# Designing an antibody Fv against a UPF0033 domain-containing protein

An arginine on a loop of the target, a UPF0033 domain-containing protein, marks a site that also holds a second arginine, several acidic residues and a partly hydrophobic strand surface.

Target sequence: MLKRKRVLSLANKVVDARGRSCPEPVMMTKVALETSSPPIEVLVDNEVAKENVTRFAKSKGFQVKVTEYDEEFKLEIV

Starting Fv: VH: EVQLVQSGAEVKKPGASVKVSCKASGYTFTDYRMSWVRQAPGQRLEWMGYIYPYSGGTKYNEKFTGRVTITRDTSASTAYMELSSLRSEDTAVYYCARVLSPNSIFFDRSLAYWGQGTLVTVSS VL: DIQMTQSPSSLSASVGDRVTITCRASQDINNWLNWYQQKPGKAPKLLLYYASNLQSGVPSRFSGSGSGTDYTLTISSLQPEDFATYFCQQTYKKPYTFGGGTKVEIK

The two are predicted to dock like this:
């Protein structure tokens, strides 16, 4: 039996950017990184947003773990 | 207490449009995805689409592409579903439903709270 | 689209009976399956999510099991309030399709 806690967030902040268009997902991520400490989760709903947020976070020295579920992505920034 | 209260029953002619409202209370409206599901008499439930209320972004079942529009008014905590070019086979009870969890890609597709339903009858 | 097939389409049972309802997906859905109960004239009620997680306020006589393509809802001891139609729904891939339902009737 899979336990609910296996899929729950352990992040200090969850940024839900799904349904947002460029550049909002990156800008929301930037604000979150300025106001909260990692781990930070960002949720996006398309490949372009996933790539842009990942590139932004890596450019700031963070690591990013990507989990995908039905064309939505959870980006764990650590 | 979470409540979803839908607008009343509608009778429409073929070719018309219908717009059903769903007023939410008892929670932060913008934190939870809202889905629309319909059920024709004696038929299975059909998922129509959802909206992210904070952003206004939507996804639709391709079966309804071009005919369904899901919107919301965040100041009124109200979601809307409009179905155009109505046919007799669109006669159904239409439900709004809120997902179980906010801000999650895993548990925000399980429909935990439902409106009372809105019967839309399409007849000539 | 992922097709969801429920069986049986209906069954008759008595209070106290153990009831088992099955749901089969046309492809692997990795436990992304919900179960709903619906009574006549009412909206569906969520019973189980992620195949086996019990929704808050749902009695423990309801349980879910399965994996891959084959999933089961079990009611361990049927109560008078459990006479209803039960639906599965997959949420693995859009469109999120429902099963055809299983009507549980008084014997």
């Amino acid at each position: 039996m899979l336990k609910r806690k296996r899929v729950l967030s352990l992040a200090n902040k969850v940024v839900d950017a799904r349904g947002r268009s460029c550049p909002e997902p990156v800008m929301m991520t930037k604000v979150a990184l300025e106001t909260s400490s990692p781990p930070i989760e960002v949720l996006v709903d398309n490949e372009v947003a996933k790539e842009n947020v990942t590139r932004f976070a890596k450019s700031k020295g963070f690591q990013v773990k990507v989990t995908e579920y039905d064309e939505e992505f959870k980006l764990e920034i650590v | 207490e979470v409540q979803l209260v839908q607008s009343g029953a509608e009778v429409k002619k073929p070719g018309a449009s219908v717009k059903v409202s769903c007023k939410a209370s008892g929670y932060t409206f913008t934190d939870y995805r809202m889905s629309w599901v319909r059920q024709a008499p004696g038929q299975r439930l059909e998922w129509m689409g959802y909206i992210y209320p904070y952003s206004g972004g939507t996804k639709y079942n391709e079966k309804f592409t071009g005919r369904v529009t899901i919107t919301r008014d965040t100041s009124a905590s109200t979601a809307y579903m409009e179905l155009s070019s109505l046919r007799s086979e669109d006669t159904a009870v239409y439900y709004c439903a809120r997902v179980l969890s906010p801000n999650s890609i895993f548990f925000d597709r399980s429909l935990a709270y439902w409106g009372q339903g809105t019967l839309v009858t399409v007849s000539s | 689209d992922i097709q969801m097939t429920q069986s049986p389409s209906s069954l008759s049972a008595s209070v106290g009976d153990r009831v088992t309802i099955t749901c089969r997906a046309s492809q692997d859905i990795n436990n992304w399956l919900n179960w709903y109960q619906q009574k006549p004239g009412k909206a569906p009620k969520l019973l189980l999510y992620y195949a086996s997680n019990l929704q808050s306020g749902v009695p423990s006589r309801f349980s879910g099991s399965g994996s891959g393509t084959d999933y089961t809802l079990t009611i361990s001891s049927l109560q008078p309030e459990d006479f209803a139609t039960y639906f599965c729904q997959q949420t693995y891939k859009k469109p999120y399709t429902f099963g055809g339902g299983t009507k549980v009737e008084i014997k």

That arginine is Arg18. Binder residues are always marked heavy or light, other residues are the target's, and numbering is sequential along each chain. Each step modifies the baseline, the best design so far. All structures and binding effects here are computed, not measured, and may be mistaken.

1. What does aspartate in place of heavy Tyr54 do? It is predicted to strengthen binding. The CDR-H2 tyrosine rests against Arg20, whereas aspartate forms a salt bridge with it, so charge pairing is the likely benefit. Light Lys94 also gains a salt bridge with Glu71. The substitution joins the baseline.

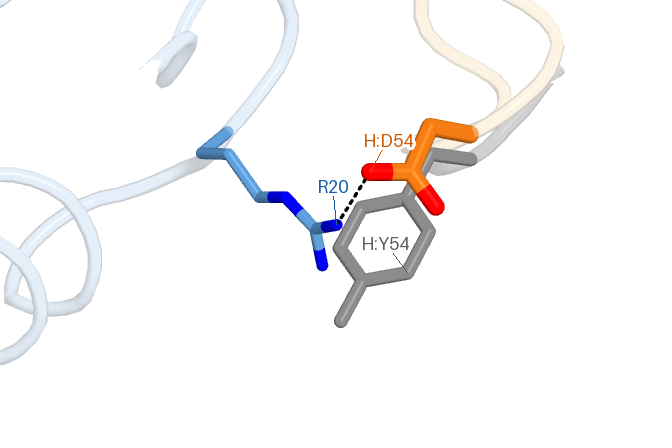
Aspartate (orange) in place of heavy Tyr54 (gray), with the target's Arg20 (blue). The close-ups each come from a single predicted structure, whose polar contacts are dashed; the description keeps to bonds found in a majority of the models.

2. How does aspartate fare in place of heavy Ser104, in CDR-H3? Predicted binding is about the same, and the baseline stays. Serine's backbone hydrogen bond to Arg18 disappears, and aspartate only grazes Arg18 and Leu43. The loop gains contact with Arg6 but loses Val7. An acid near an arginine does not necessarily form a salt bridge.

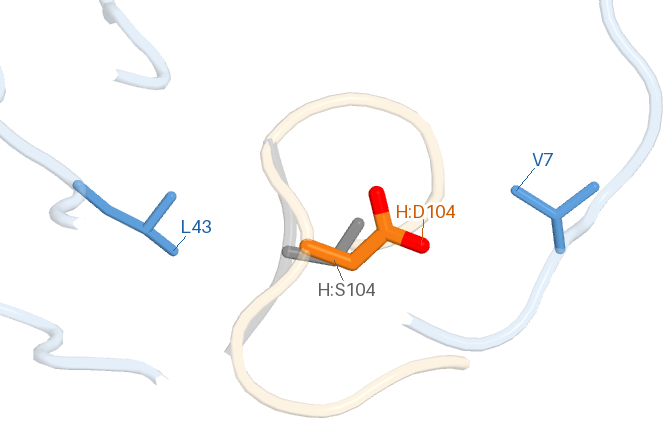
Aspartate in place of heavy Ser104, with Val7 and Leu43.

3. What follows from tyrosine in place of heavy Asp54, glycine in place of heavy Asn103, asparagine in place of heavy Asp108 and glycine in place of light Tyr50? The result is a far poorer predicted binder and is dropped. The salt bridges to Arg20 and Arg18 give way to neutral contacts. Heavy Gly103 keeps a hydrogen bond to Asp16 through its backbone, while light Gly50 loses tyrosine's hold on Leu2. Undoing step 1 probably contributes, but the shares cannot be separated.

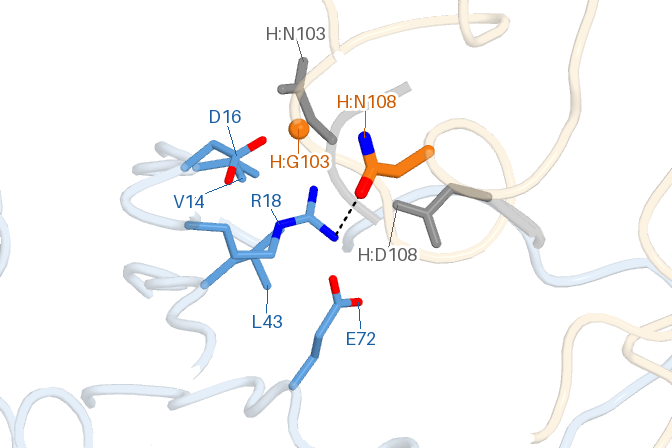
Glycine in place of heavy Asn103 and asparagine in place of heavy Asp108, with Asp16, Arg18 and Glu72.

4. What happens with valine in place of heavy Tyr52? Predicted binding is much weaker, so tyrosine stays. Its ring lies against Arg18, and it hydrogen-bonds to Glu72, linking CDR-H2 to both loop and strand. Valine hardly reaches Arg18 and has no hydroxyl to offer Glu72. The pose shifts, suggesting that tyrosine helps seat the antibody.

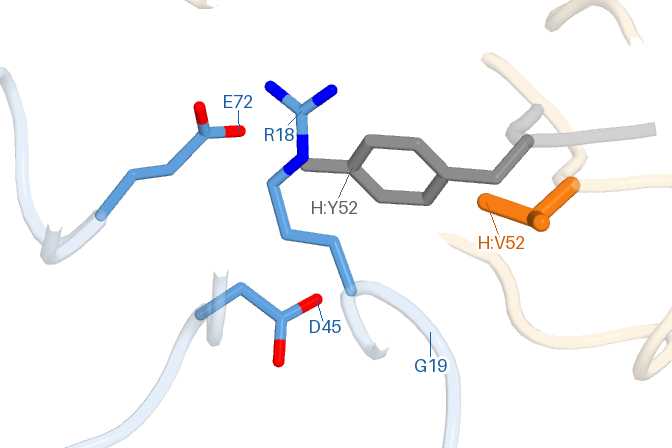
Valine in place of heavy Tyr52, with Arg18, Gly19, Asp45 and Glu72.

5. What about serine in place of heavy Gly57, tyrosine in place of heavy Ile105, alanine in place of heavy Phe107 and isoleucine in place of light Tyr50? The predicted effect is strongly negative, and none is kept. Heavy Ile105 nestles among Leu43, Glu72, Phe73 and Lys74, but tyrosine retains only Lys74, perhaps because its ring fits poorly. Heavy Ala107 meets Tyr69 instead of Leu2 and Val7, light Ile50 loses Leu2, and heavy Ser57 settles against Gly19. The lost strand packing is a plausible cause, though not an isolated one.

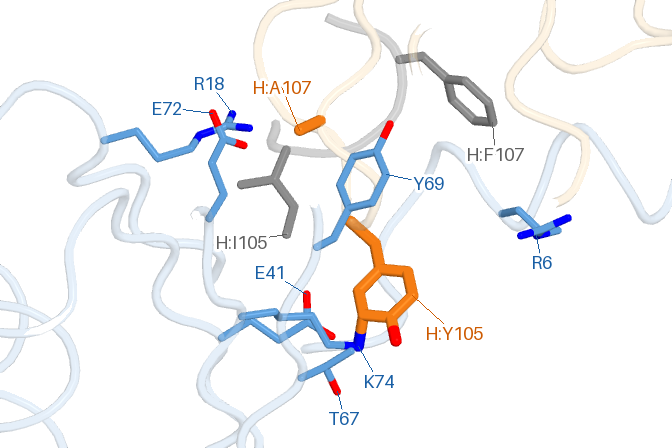
Tyrosine in place of heavy Ile105 and alanine in place of heavy Phe107, with Tyr69, Glu72 and Lys74, the old binder overlaid on the new pose.

6. How does the design respond to lysine in place of heavy Tyr52, valine in place of heavy Ile105, and leucine in place of both heavy Phe106 and light Tyr96? It is expected to be a far weaker binder and is set aside. The original residues touch Arg18, Asp70 and the strand surface, among others. The new pose is too uncertain to read, so contacts cannot explain the result, although step 4 makes the loss of heavy Tyr52 a suspect.

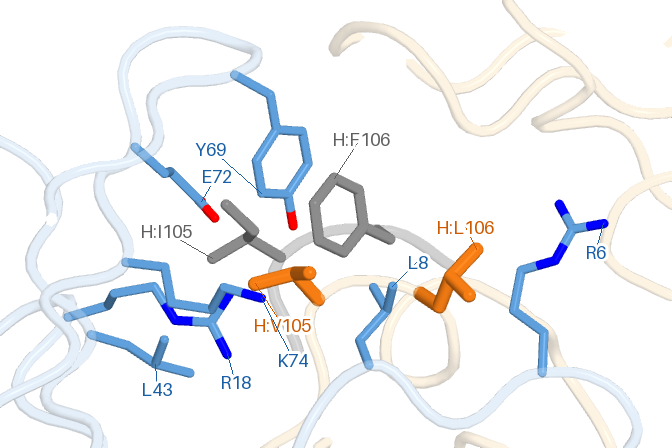
Valine in place of heavy Ile105 and leucine in place of heavy Phe106, with Leu43, Tyr69 and Lys74.

7. What is the effect of asparagine in place of heavy Ser55? It is predicted to weaken binding greatly, and serine remains. Both residues hydrogen-bond to the Arg18 backbone and lie against Gly19 and Arg20, so local contacts do not explain the drop. The larger side chain may disturb the fit elsewhere, since heavy Ile105 loses Phe73 and heavy Phe106 loses Val7.

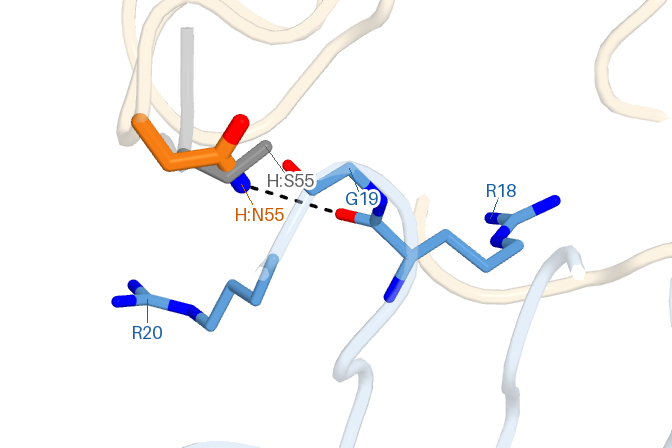
Asparagine in place of heavy Ser55, with Arg18, Gly19 and Arg20.

8. What comes of alanine in place of heavy Val99? The predicted effect is positive, and alanine enters the baseline. Neither residue makes lasting contact with the target, so the effect is presumably indirect: a smaller side chain at the base of CDR-H3 may let the loop resettle. Heavy Tyr52 gains a hydrogen bond to Arg18 and heavy Ile105 now touches that arginine, while heavy Phe106 leaves Leu2 and Thr67.

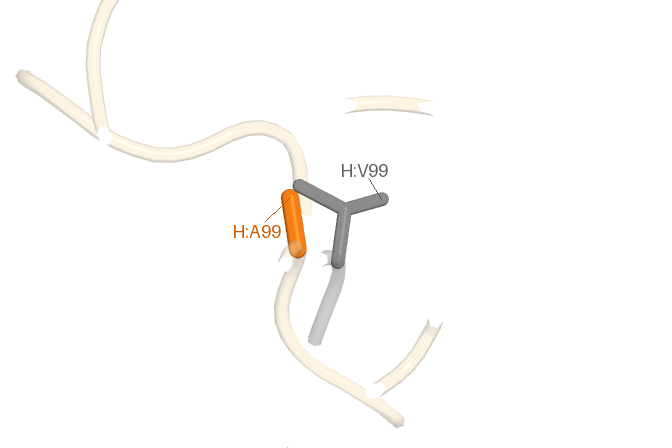
Alanine in place of heavy Val99, with no target residue near enough to draw.

9. What results from histidine in place of heavy Tyr52, arginine in place of both heavy Ser55 and heavy Phe107, and asparagine in place of light Tyr49? Predicted binding is far weaker, and the baseline stands. Heavy His52 still bonds to Glu72 and heavy Arg107 reaches Tyr69, while the light framework position stays out of contact. Heavy Arg55, however, puts positive charge beside Arg20. The pose shifts, breaking the salt bridges from heavy Asp54 to Arg20 and heavy Arg33 to Glu72. Repulsion may contribute, but no substitution is isolated.

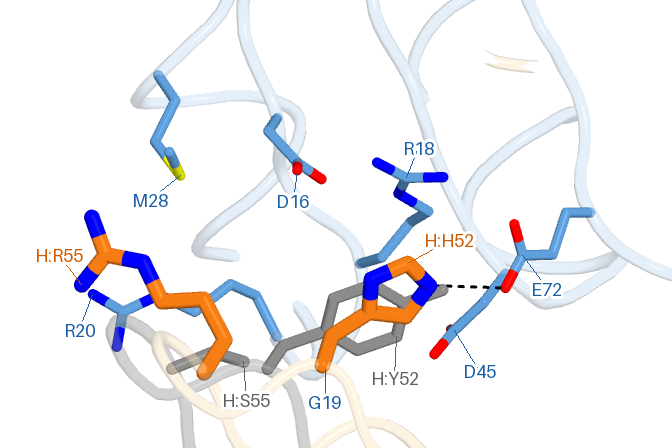
Arginine in place of heavy Ser55 and histidine in place of heavy Tyr52, with Arg18, Arg20 and Glu72.

10. What happens when CDR-H3 takes threonine in place of heavy Ser104, serine in place of heavy Asp108, and isoleucine in place of both heavy Phe106 and heavy Ser110? This is a better predicted binder and becomes the baseline. Heavy Thr104 makes a backbone hydrogen bond to Arg18, and heavy Ser108 replaces a salt bridge to Arg18 with a hydrogen bond. Neither new isoleucine steadily touches the target, so phenylalanine's contact with Val7 goes. Heavy Arg109 gains a salt bridge with Glu72. Removing an acid near Glu72 may help, but the credit belongs to the group.

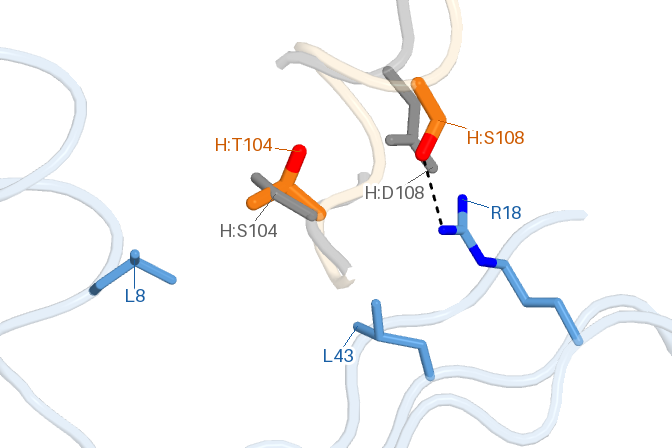
Threonine in place of heavy Ser104 and serine in place of heavy Asp108, with Leu8, Arg18 and Leu43.

11. How does asparagine in place of heavy Ser108 compare? The variant is expected to be a weaker binder, so serine stays. Serine hydrogen-bonds to Arg18, whereas asparagine only brushes it. Asparagine does make that bond in step 3, so the trouble seems to be its fit in the present loop.

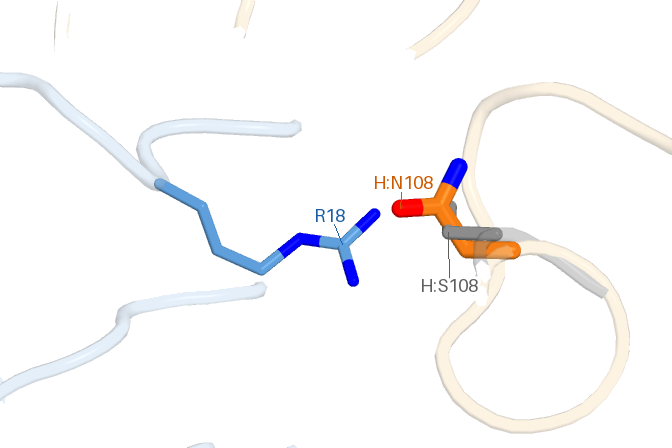
Asparagine in place of heavy Ser108, with Arg18.

12. What does glycine in place of light Asn53 do? Predicted binding is essentially unchanged, and glycine is not adopted. This CDR-L2 asparagine only skims Lys3, so there is apparently little to lose when that contact goes.

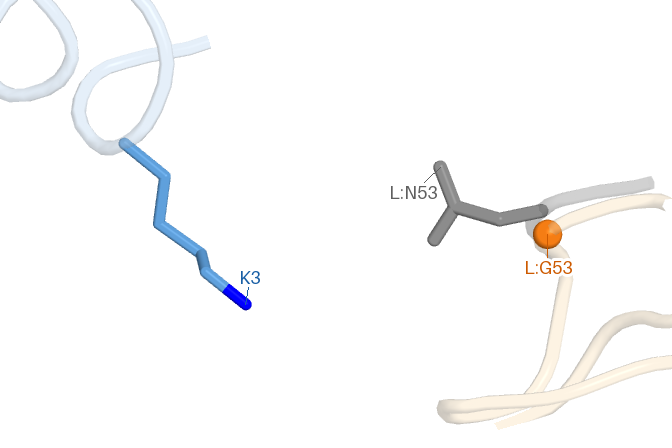
Glycine in place of light Asn53, with Lys3.

13. And leucine in place of light Tyr50? The predicted effect is about neutral, and the baseline holds. Although this tyrosine touches Leu2 in an earlier baseline, neither it nor leucine engages the target here, which probably explains the tolerance.

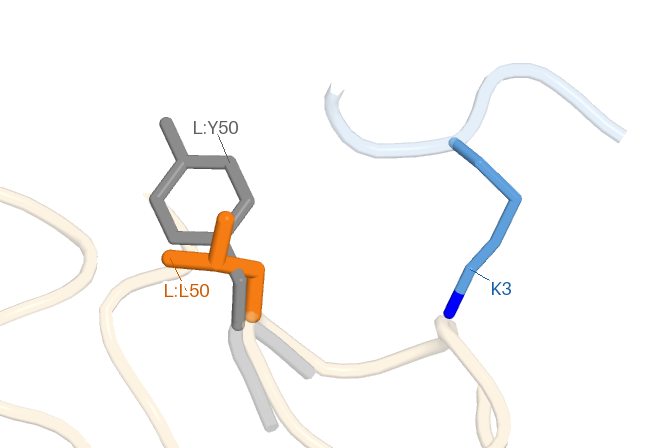
Leucine in place of light Tyr50, with Lys3.

14. What follows from serine in place of heavy Thr104? Binding is predicted to stay much the same, and threonine is retained. The backbone hydrogen bond to Arg18 fades to a glancing contact, while heavy Ile105 moves against that arginine. This reversal suggests that threonine is not essential to the gain in step 10.

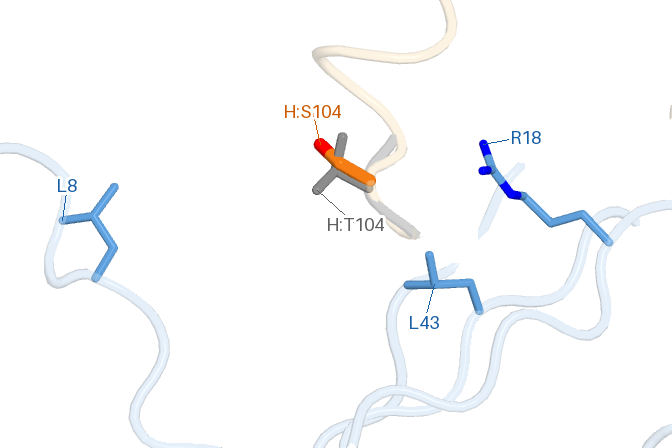
Serine in place of heavy Thr104, with Leu8, Arg18 and Leu43.

15. What comes of glutamate in place of heavy Asp54, glutamine in place of heavy Ser55, and histidine in place of both heavy Gly57 and light Tyr50? The result is a comparable predicted binder and is not carried forward. In a shifted pose, heavy Glu54 loses the Arg20 salt bridge, but heavy Gln55 hydrogen-bonds to Ser21 and Glu24, and heavy His57 to Ser21. Light His50 scarcely meets Leu2. The new bonds may offset the loss, and a larger residue at heavy 55 is evidently tolerable in some settings.

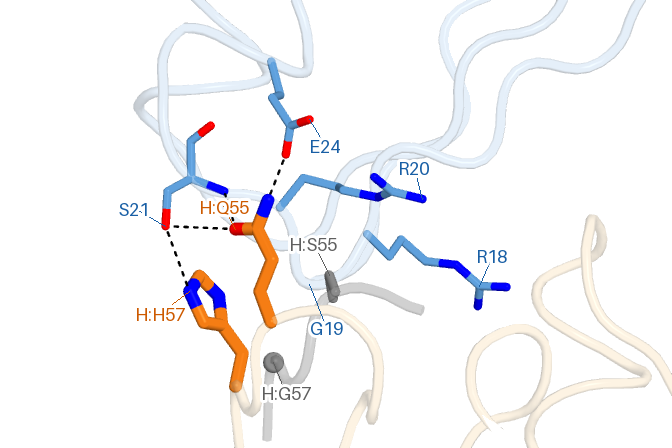
Glutamine in place of heavy Ser55 and histidine in place of heavy Gly57, with Arg20, Ser21 and Glu24.

16. How does aspartate fare in place of light Ser52? Predicted binding hardly moves, and serine stays. Serine makes no lasting contact, whereas aspartate forms a salt bridge with Lys3, and CDR-H3 gains contacts with Val7 and Leu8. A charge pair at the rim may barely repay the cost of shedding water.

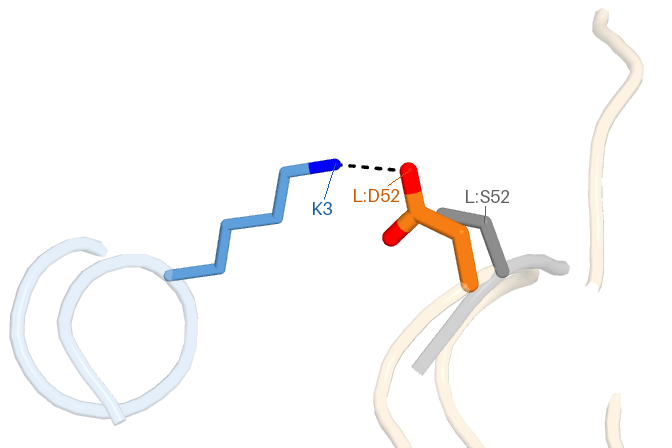
Aspartate in place of light Ser52, with Lys3.

The best design overall is the baseline from step 10, carrying heavy Asp54, Ala99, Thr104, Ile106, Ser108 and Ile110 with an unchanged light chain. It is expected to be a far stronger binder than the start, and its interface is modelled with confidence.

Final Fv: VH: EVQLVQSGAEVKKPGASVKVSCKASGYTFTDYRMSWVRQAPGQRLEWMGYIYPDSGGTKYNEKFTGRVTITRDTSASTAYMELSSLRSEDTAVYYCARALSPNTIIFSRILAYWGQGTLVTVSS VL: DIQMTQSPSSLSASVGDRVTITCRASQDINNWLNWYQQKPGKAPKLLLYYASNLQSGVPSRFSGSGSGTDYTLTISSLQPEDFATYFCQQTYKKPYTFGGGTKVEIK

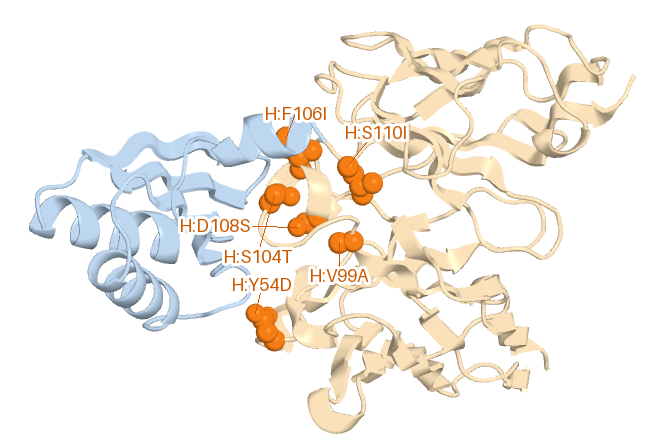
The final complex, with the target pale blue, the binder pale orange and side chains that differ from the start as orange spheres.

The predictions favor a binder that holds the Arg18 loop and the neighboring strands together. An aromatic hydrogen-bond donor, heavy Tyr52, spans Arg18 and Glu72. A short acid, heavy Asp54, pairs with Arg20, while the small polar heavy Ser55 and heavy Ser108 bond to the Gly19 backbone and Arg18 respectively. Branched, hydrophobic heavy Ile105 covers Leu43, Tyr69 and Glu72 through Lys74. Positive charge suits the acidic side, where heavy Arg33 and heavy Arg109 meet Glu72 and light Lys94 meets Asp70. Away from the contacts, alanine is preferred to valine at heavy 99.

The predictions argue against valine at heavy 52 and asparagine at heavy 55 or 108. Less certainly, since the evidence comes from grouped substitutions, they disfavor positive charge beside Arg20 and a bulky ring at heavy 105. Adjusting light CDR-L2 near Lys3 offers little predicted gain.